# Fitting a nanobody to a multi-ubiquitin domain-containing protein

How does a binder grip a surface where rings and polar groups lie side by side? Our target, a multi-ubiquitin domain-containing protein from Hyphomicrobiales, offers prolines and a tyrosine among threonines, a histidine and acidic side chains. Covering the nonpolar atoms is generally favorable, but a polar group that loses its water needs a new partner.

Here is the target: MTNDDKKDGHDKTITIVVNGTPHSVPKNDELTYAEVVTYFDPTYPQHPQTVYSVTYTRGDKPKEGTLSPGGSVKAKDGMDFHVIPTSES

And here is the starting nanobody: QVQLQESGGGLVQAGGSLRLSCTTSGFTFRIFAISWFRQAPGEEREFVGAIMRYSGMTYYADSVKGRFTISRDNAKNTFYLQMNSLKTEDTAVYYCAALTFDYAVPEVLLYWGQGTQVTVSS

In silico complex, binder last:
């Protein structure tokens, strides 16, 4: 294989989890609310008025928290996001 | 500025195959995914599938699952839609869209290509 996007994943990407599904993201990236929701619902960018509750564990300062619309959080390997609609919560 | 260019469309017989390409350039924001959409005359634009740039994880609409495959070549900033076992109902203009994000913009930014026509004849 000559395709290089996975050749040295230890230093270039990390794994986060969104509702049980693993995703690779750049190691030093910021994860925004919109991006995390899009991992859960790949059609979200077409209906951005829909509001979701986004929480996470296994973060880095803080280890746990909430990600609000317009917010972001530093990506950390093993972060565990939970995305749910807020209209019923 | 930001550009997406689709290519590879054309006329094909039912049961045939086509490969569409989407080449990206000029992005100053990180692209985290590429999606493919299609629009037939008189219809709303329909999600076909997506690929997450870094993981390579793919998603497909049920109508194309098993027949279409999305892949990427990050070194060439190019994404592909391989369409096999084409049906007349696959006739549409096919668009790629880049999903990108800047920390200063709370919404996902969608950047669309111009589209490429795919016509499947019986």
């Amino acid at each position: 294989m000559t395709n290089d996007d996975k050749k040295d994943g230890h230093d270039k990407t990390i794994t986060i989890v969104v509702n049980g599904t693993p995703h690779s993201v750049p190691k030093n990236d910021e994860l925004t609310y919109a991006e995390v929701v899009t991992y859960f619902d790949p059609t979200y960018p077409q209906h951005p008025q829909t509001v979701y509750s986004v929480t996470y564990t296994r973060g880095d300062k803080p280890k746990e928290g909430t990600l609000s619309p317009g917010g972001s959080v530093k990506a950390k390997d093993g972060m565990d996001f939970h995305v749910i609609p807020t209209s019923e919560s | 500025q930001v550009q997406l260019q689709e290519s590879g469309g054309g006329l094909v017989q039912a049961g045939g195959s086509l490969r569409l390409s989407c080449t990206t350039s000029g992005f100053t924001f990180r692209i985290f995914a590429i999606s493919w959409f299609r629009q037939a005359p008189g219809e709303e634009r329909e999600f076909v599938g997506a690929i997450m740039r870094y993981s390579g994880m793919t998603y497909y609409a049920d109508s194309v699952k098993g027949r279409f495959t999305i892949s990427r070549d990050n070194a060439k900033n190019t994404f592909y839609l391989q369409m096999n076992s084409l049906k007349t109902e696959d006739t549409a203009v096919y668009y790629c869209a880049a999903l990108t994000f800047d920390y200063a913009v709370p919404e996902v930014l969608l950047y669309w290509g111009q589209g490429t026509q795919v016509t499947v004849s019986s």

The structures and outcomes we will discuss are all computed predictions, with no laboratory measurement behind them. Numbering is sequential along each chain, rather than by an antibody scheme.

At the start, the binder's CDR1 loop meets target D29 and the helical residues E35, T38 and Y39. CDR2 runs along the target strand from T21 to P26 and reaches Y39 and P42. CDR3 covers target T32, A34 and P45, while the framework touches target T43 and Q46. We compare each candidate with the incumbent, the best design so far, and every mutation is in the binder.

## CDR1 and the target's helical face

We begin with F29D in CDR1, and predicted binding is weaker. Binder F29 has no steady contact with the target, and the candidate cannot be placed reliably, so contacts do not explain the result. The phenylalanine may help shape its own loop in this setting.

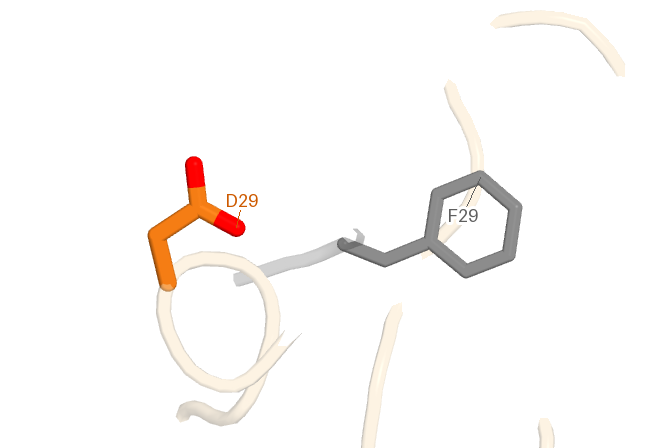
F29D is laid onto the incumbent's pose, with the old side chain gray and the new one orange; target residues, blue in these close-ups, are too distant to appear here. In every panel, a dashed line is a polar contact in that particular model; only those that persist from model to model count as bonds in the text.

Pairing F32I in CDR1 with M52S in CDR2 decreases predicted affinity. Binder F32 rests against target E35, T38 and Y39, and binder M52 leans on that same tyrosine. No dependable pose emerges after the change. Shrinking both side chains may leave target Y39 poorly covered, though we cannot divide the blame.

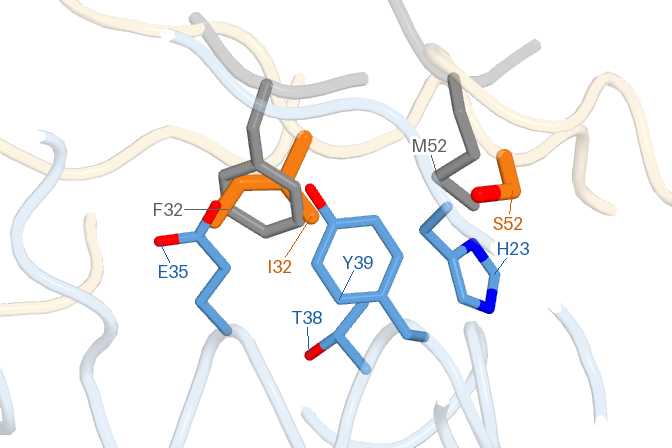
F32I and M52S are shown with target H23, E35, T38 and Y39.

Now take F32I with F101V in CDR3: predicted binding is about the same. Binder I32 keeps target E35 but lets go of T38 and Y39, while V101 touches target T32 as the phenylalanine did. Elsewhere, binder M52 gains target T38 and binder M57 gains target H23, which may compensate. The starting design remains the incumbent.

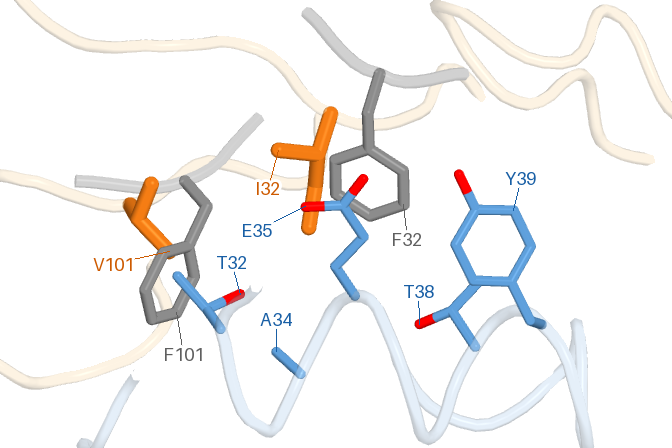
F32I and F101V appear beside target T32, A34, E35, T38 and Y39.

## CDR2 along the target strand

With M57V in CDR2, predicted affinity increases. The methionine lay against target T21, whereas the valine meets target H23, and binder S55 also gains contact with that histidine. A short, branched side chain has less flexibility to lose on binding and may let the loop settle closer to the strand. This candidate becomes the incumbent, so we carry M57V forward.

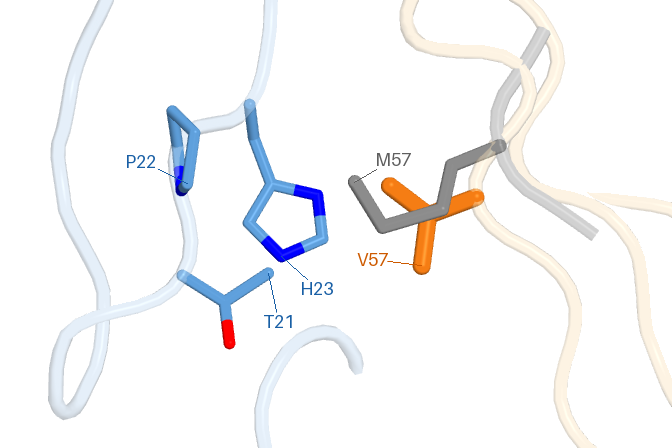
M57V is shown with target T21, P22 and H23.

Two CDR2 mutations, M52F and S55E, make predicted binding much weaker. In the incumbent, M52 touches target Y39, while S55 hydrogen-bonds to target H23 and nestles against H23 and S24. The candidate has no trustworthy pose. A rigid ring and a longer, charged side chain may crowd this region, and either could be responsible.

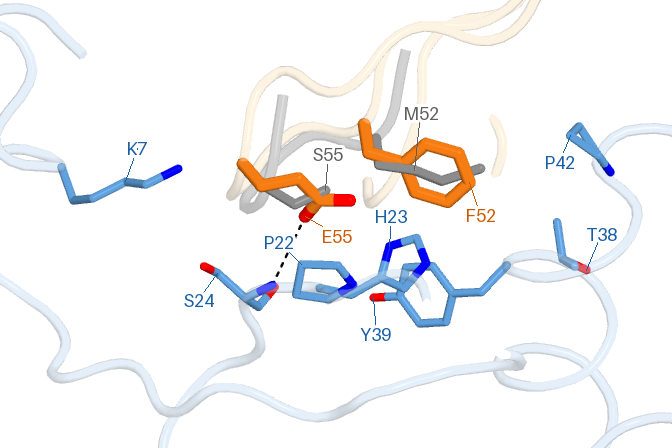
M52F and S55E are drawn among target residues including H23, S24, T38 and Y39.

Combine F32I with Y59L in CDR2, and predicted affinity decreases sharply. Binder Y59 lays its ring against target P42 and hydrogen-bonds to the backbone of target Y39, which a leucine side chain cannot do. Binder F32 also touches Y39, and the new arrangement is uncertain. Since F32I was tolerated in one earlier pairing, we may suspect Y59L, without having isolated it.

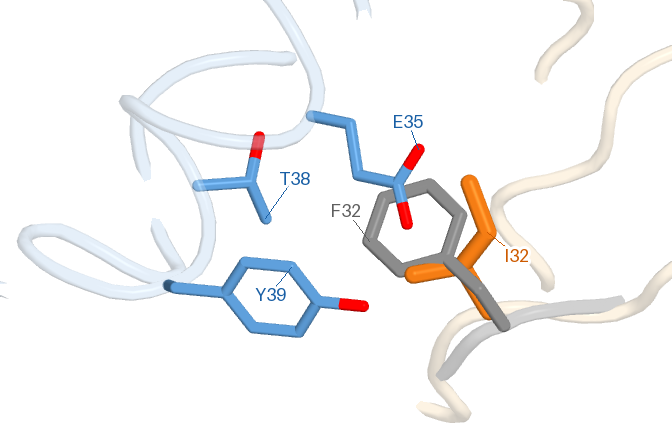
F32I is laid onto the incumbent's pose beside target E35, T38 and Y39.

## The acidic patch and its neighboring proline

R30K in CDR1 leaves predicted affinity essentially unchanged. The arginine forms salt bridges with target D29 and E35 and touches target P26. Lysine keeps those bridges and rests against target D29 instead of the proline. Either positive side chain seems to suit this acidic patch, and the incumbent keeps R30.

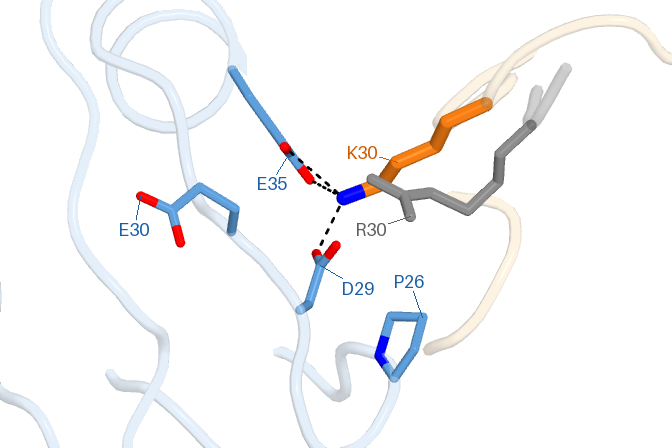
R30K is shown with target P26, D29, E30 and E35.

For S35Y in CDR1 together with Y54W in CDR2, predicted binding is weaker. Binder S35 only grazes target P42, while Y54 lies against target S24 and P26. Both replacements add bulk, perhaps more than these positions can hold, but without a reliable pose we cannot locate a clash.

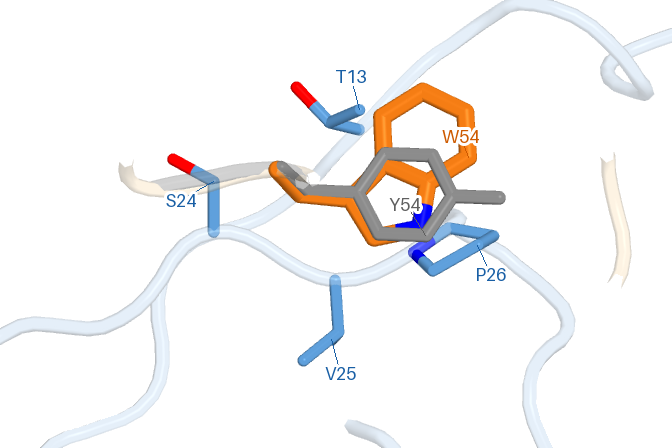
Y54W appears with target T13, S24, V25 and P26.

## Where CDR2 and CDR3 meet the target

A candidate carrying Y54H, S55A and F101M shows a large decrease in predicted affinity. Histidine puts a smaller, more polar ring where binder Y54 meets target S24 and P26. Alanine lacks the serine hydroxyl, a likely partner for target H23. Methionine replaces the ring lying against target T32 and E35. The new contacts are unresolved, and any of these changes could contribute.

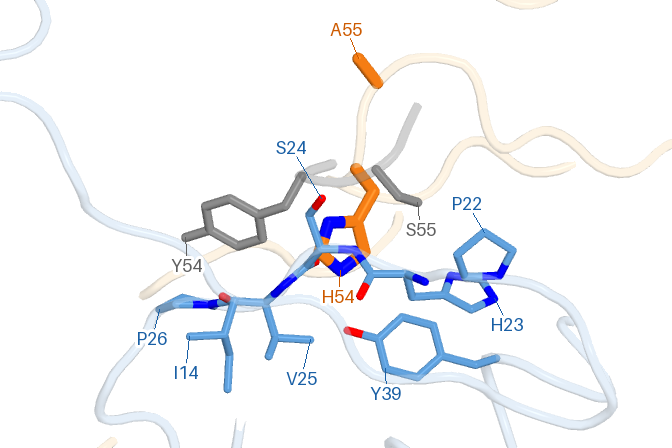
Y54H and S55A are laid onto the incumbent's pose near target residues including H23, S24, P26 and Y39.

With S55Y, V57N and F101S, predicted binding is far weaker. Binder S55 and V57 both sit against target H23, and here one grows bulky while the other turns polar. Serine at 101 also removes most of the side chain covering target T32 and E35. No convincing pose forms, plausibly because both loops fit less well.

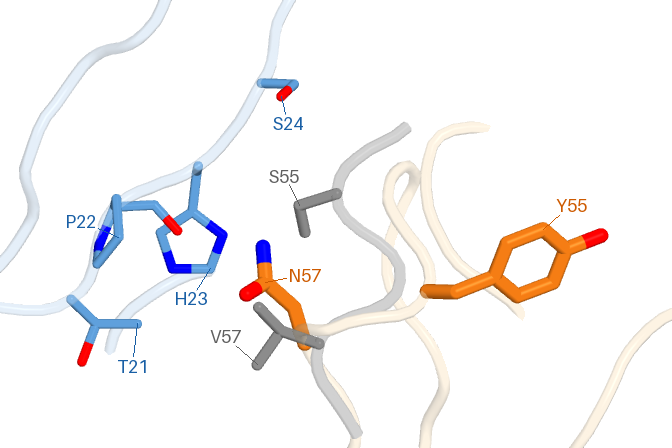
S55Y and V57N are laid onto the incumbent's pose along target T21, P22, H23 and S24.

Next come Y59A and the CDR3 mutation P106H, and predicted affinity decreases steeply. Alanine lacks both the ring that meets target P42 and the hydroxyl that can bond to the backbone of target Y39. Binder P106 only brushes target T32, though replacing it could reshape the loop. The pose is uncertain, but both candidates lacking Y59 fare badly, which suggests that this tyrosine matters.

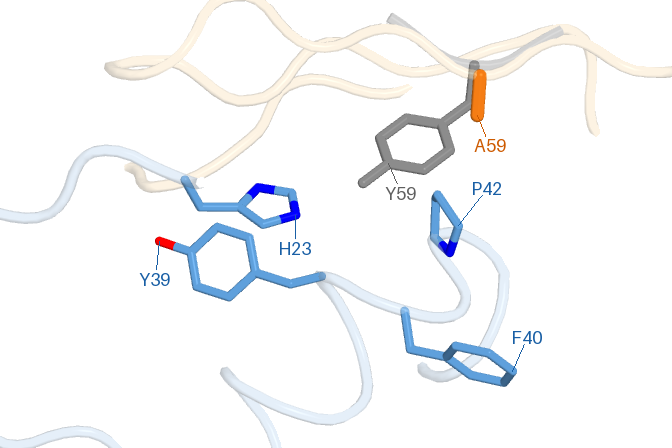
Y59A is shown with target H23, Y39, F40 and P42.

## Around target H23 and Y39

On its own, M52H makes predicted binding weaker. Methionine offers target Y39 a flexible, nonpolar chain with a sulfur atom, a common partner for aromatic rings. Histidine is stiffer and more polar. We have no reliable placement for it, so a poorer match to the tyrosine remains an inference.

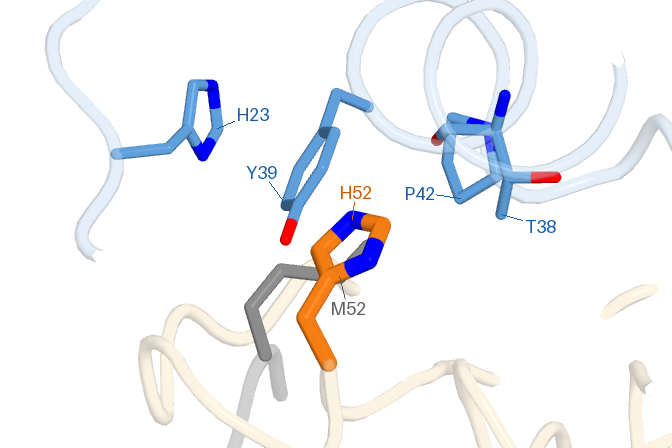
M52H appears beside target H23, T38, Y39 and P42.

The single mutation S55Q greatly decreases predicted affinity. The serine fits against target H23 and S24 and hydrogen-bonds to the histidine. Glutamine can form hydrogen bonds too, yet this candidate finds no settled pose. Its polar group sits farther from the backbone, so the likely lesson is that this position needs short reach, and polarity alone is insufficient.

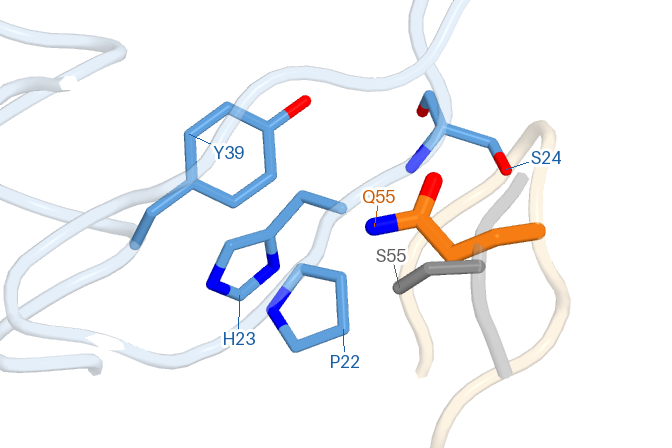
S55Q is drawn with target P22, H23, S24 and Y39.

When F32W, Y54S and P106L come together, predicted binding is much weaker. The binder ring facing target E35, T38 and Y39 grows, the ring facing target S24 and P26 disappears, and CDR3 loses a proline that skims target T32. Crowding, lost contact and altered loop shape are all possible, and the modelled complex is too uncertain to distinguish them.

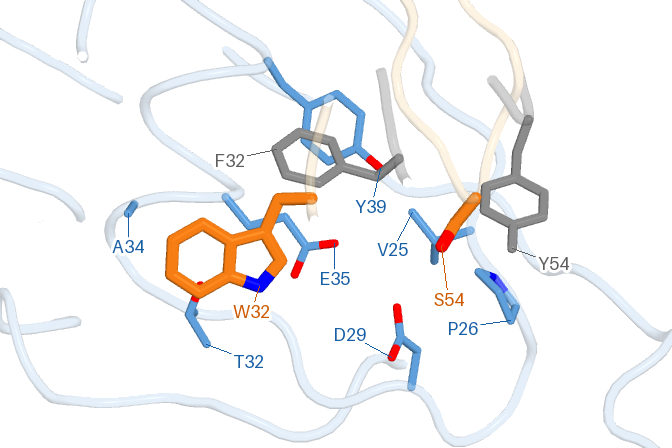
F32W and Y54S are shown among target residues including P26, D29, E35 and Y39.

## The loops around target T32 and the helices

Put F29D together with P106G, and predicted binding is stronger. Binder position 29 still has no steady target contact, and G106 only brushes target T32, as the proline did, along with A34. The clearer changes lie elsewhere. Binder A50 gains target P42, V57 gains target T21, and Y103 forms a hydrogen bond to target N28. Meanwhile, binder R30 loses target P26 and its salt bridge to target D29, and binder F32 loses target E35.

Glycine may free CDR3 to settle differently. F29D alone was unfavorable, but that was before M57V, so we cannot assign the credit cleanly. Both mutations enter the incumbent.

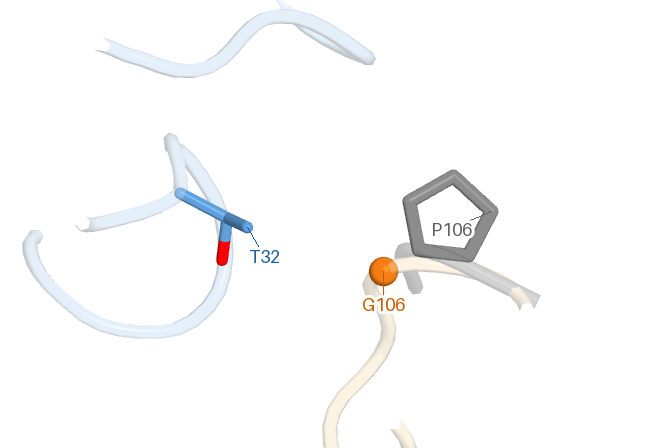
P106G is shown beside target T32.

With R53K in CDR2, plus F101V and L110V in CDR3, predicted affinity increases. Neither residue at binder position 53 holds a steady target contact. V101 preserves the contacts with target T32 and E35, so a ring appears unnecessary there. V110 keeps target P45 but gives up Q46, and binder L99 gains contact with that proline. Smaller nonpolar side chains may help CDR3 fit, although no single mutation can claim the gain. We carry all three forward.

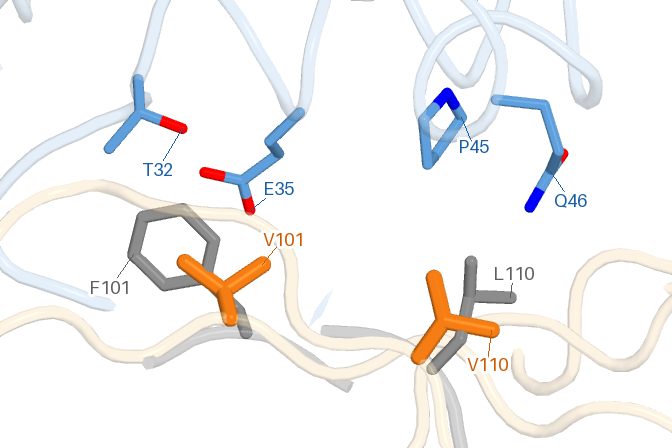
F101V and L110V appear with target T32, E35, P45 and Q46.

Back in CDR2, M52L makes predicted binding far weaker. Leucine keeps the contact with target Y39 and adds one with target H23. However, binder S55 loses both its hydrogen bond and its close fit to that histidine, and binder V57 loses target T21. The branched leucine may push its neighbors off the strand, so an added contact can cost more than it brings. The incumbent keeps M52.

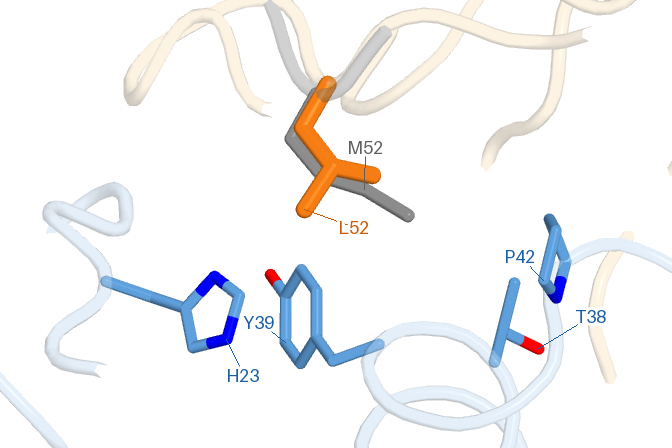
M52L is shown with target H23, T38, Y39 and P42.

## The whole interface

The best design overall carries F29D, R53K, M57V, F101V, P106G and L110V. Its predicted binding is much stronger than that of the starting nanobody, and its interface is modelled with confidence.

Its sequence is: QVQLQESGGGLVQAGGSLRLSCTTSGFTDRIFAISWFRQAPGEEREFVGAIMKYSGVTYYADSVKGRFTISRDNAKNTFYLQMNSLKTEDTAVYYCAALTVDYAVGEVLVYWGQGTQVTVSS

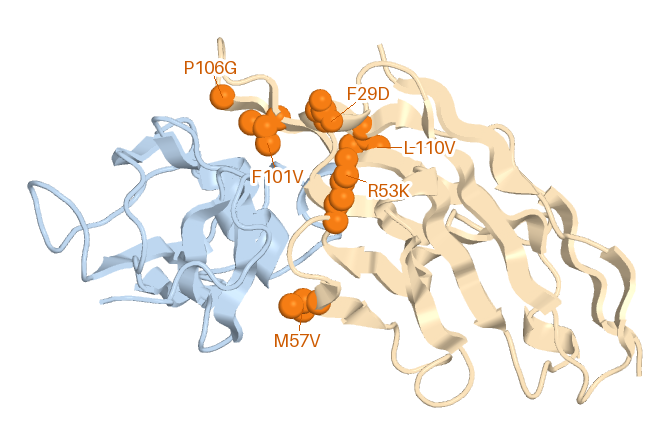
The final complex is shown with the target pale blue, the binder pale orange and the side chains that differ from the start as orange spheres.

So what does this target want? The predictions favor a closely fitted CDR2: unbranched methionine at 52 against target Y39, a small serine at 55 bonded to target H23, and a compact valine at 57 against target T21 and H23. They also favor keeping binder Y54 on target P26, and binder Y59 on target P42 and the Y39 backbone, though those tyrosines change only alongside other residues.

Around that center, binder F32 covers target T38 and Y39, with isoleucine tolerated in one combination. In CDR3, the favored arrangement has valine at 101 beside target T32 and E35, Y103 bonded to target N28, glycine at 106, and nonpolar L99, V108 and V110 around target P45. Framework F37, F47 and W112, never varied here, extend the interface over target P42, T43 and Q46.

Above all, the predictions argue against lengthening the side chain at binder position 55, or putting a branched chain or a polar ring at 52. More tentatively, they discourage replacing the tyrosines at 54 and 59. Near target H23 and Y39, size and shape appear to count as much as chemical class.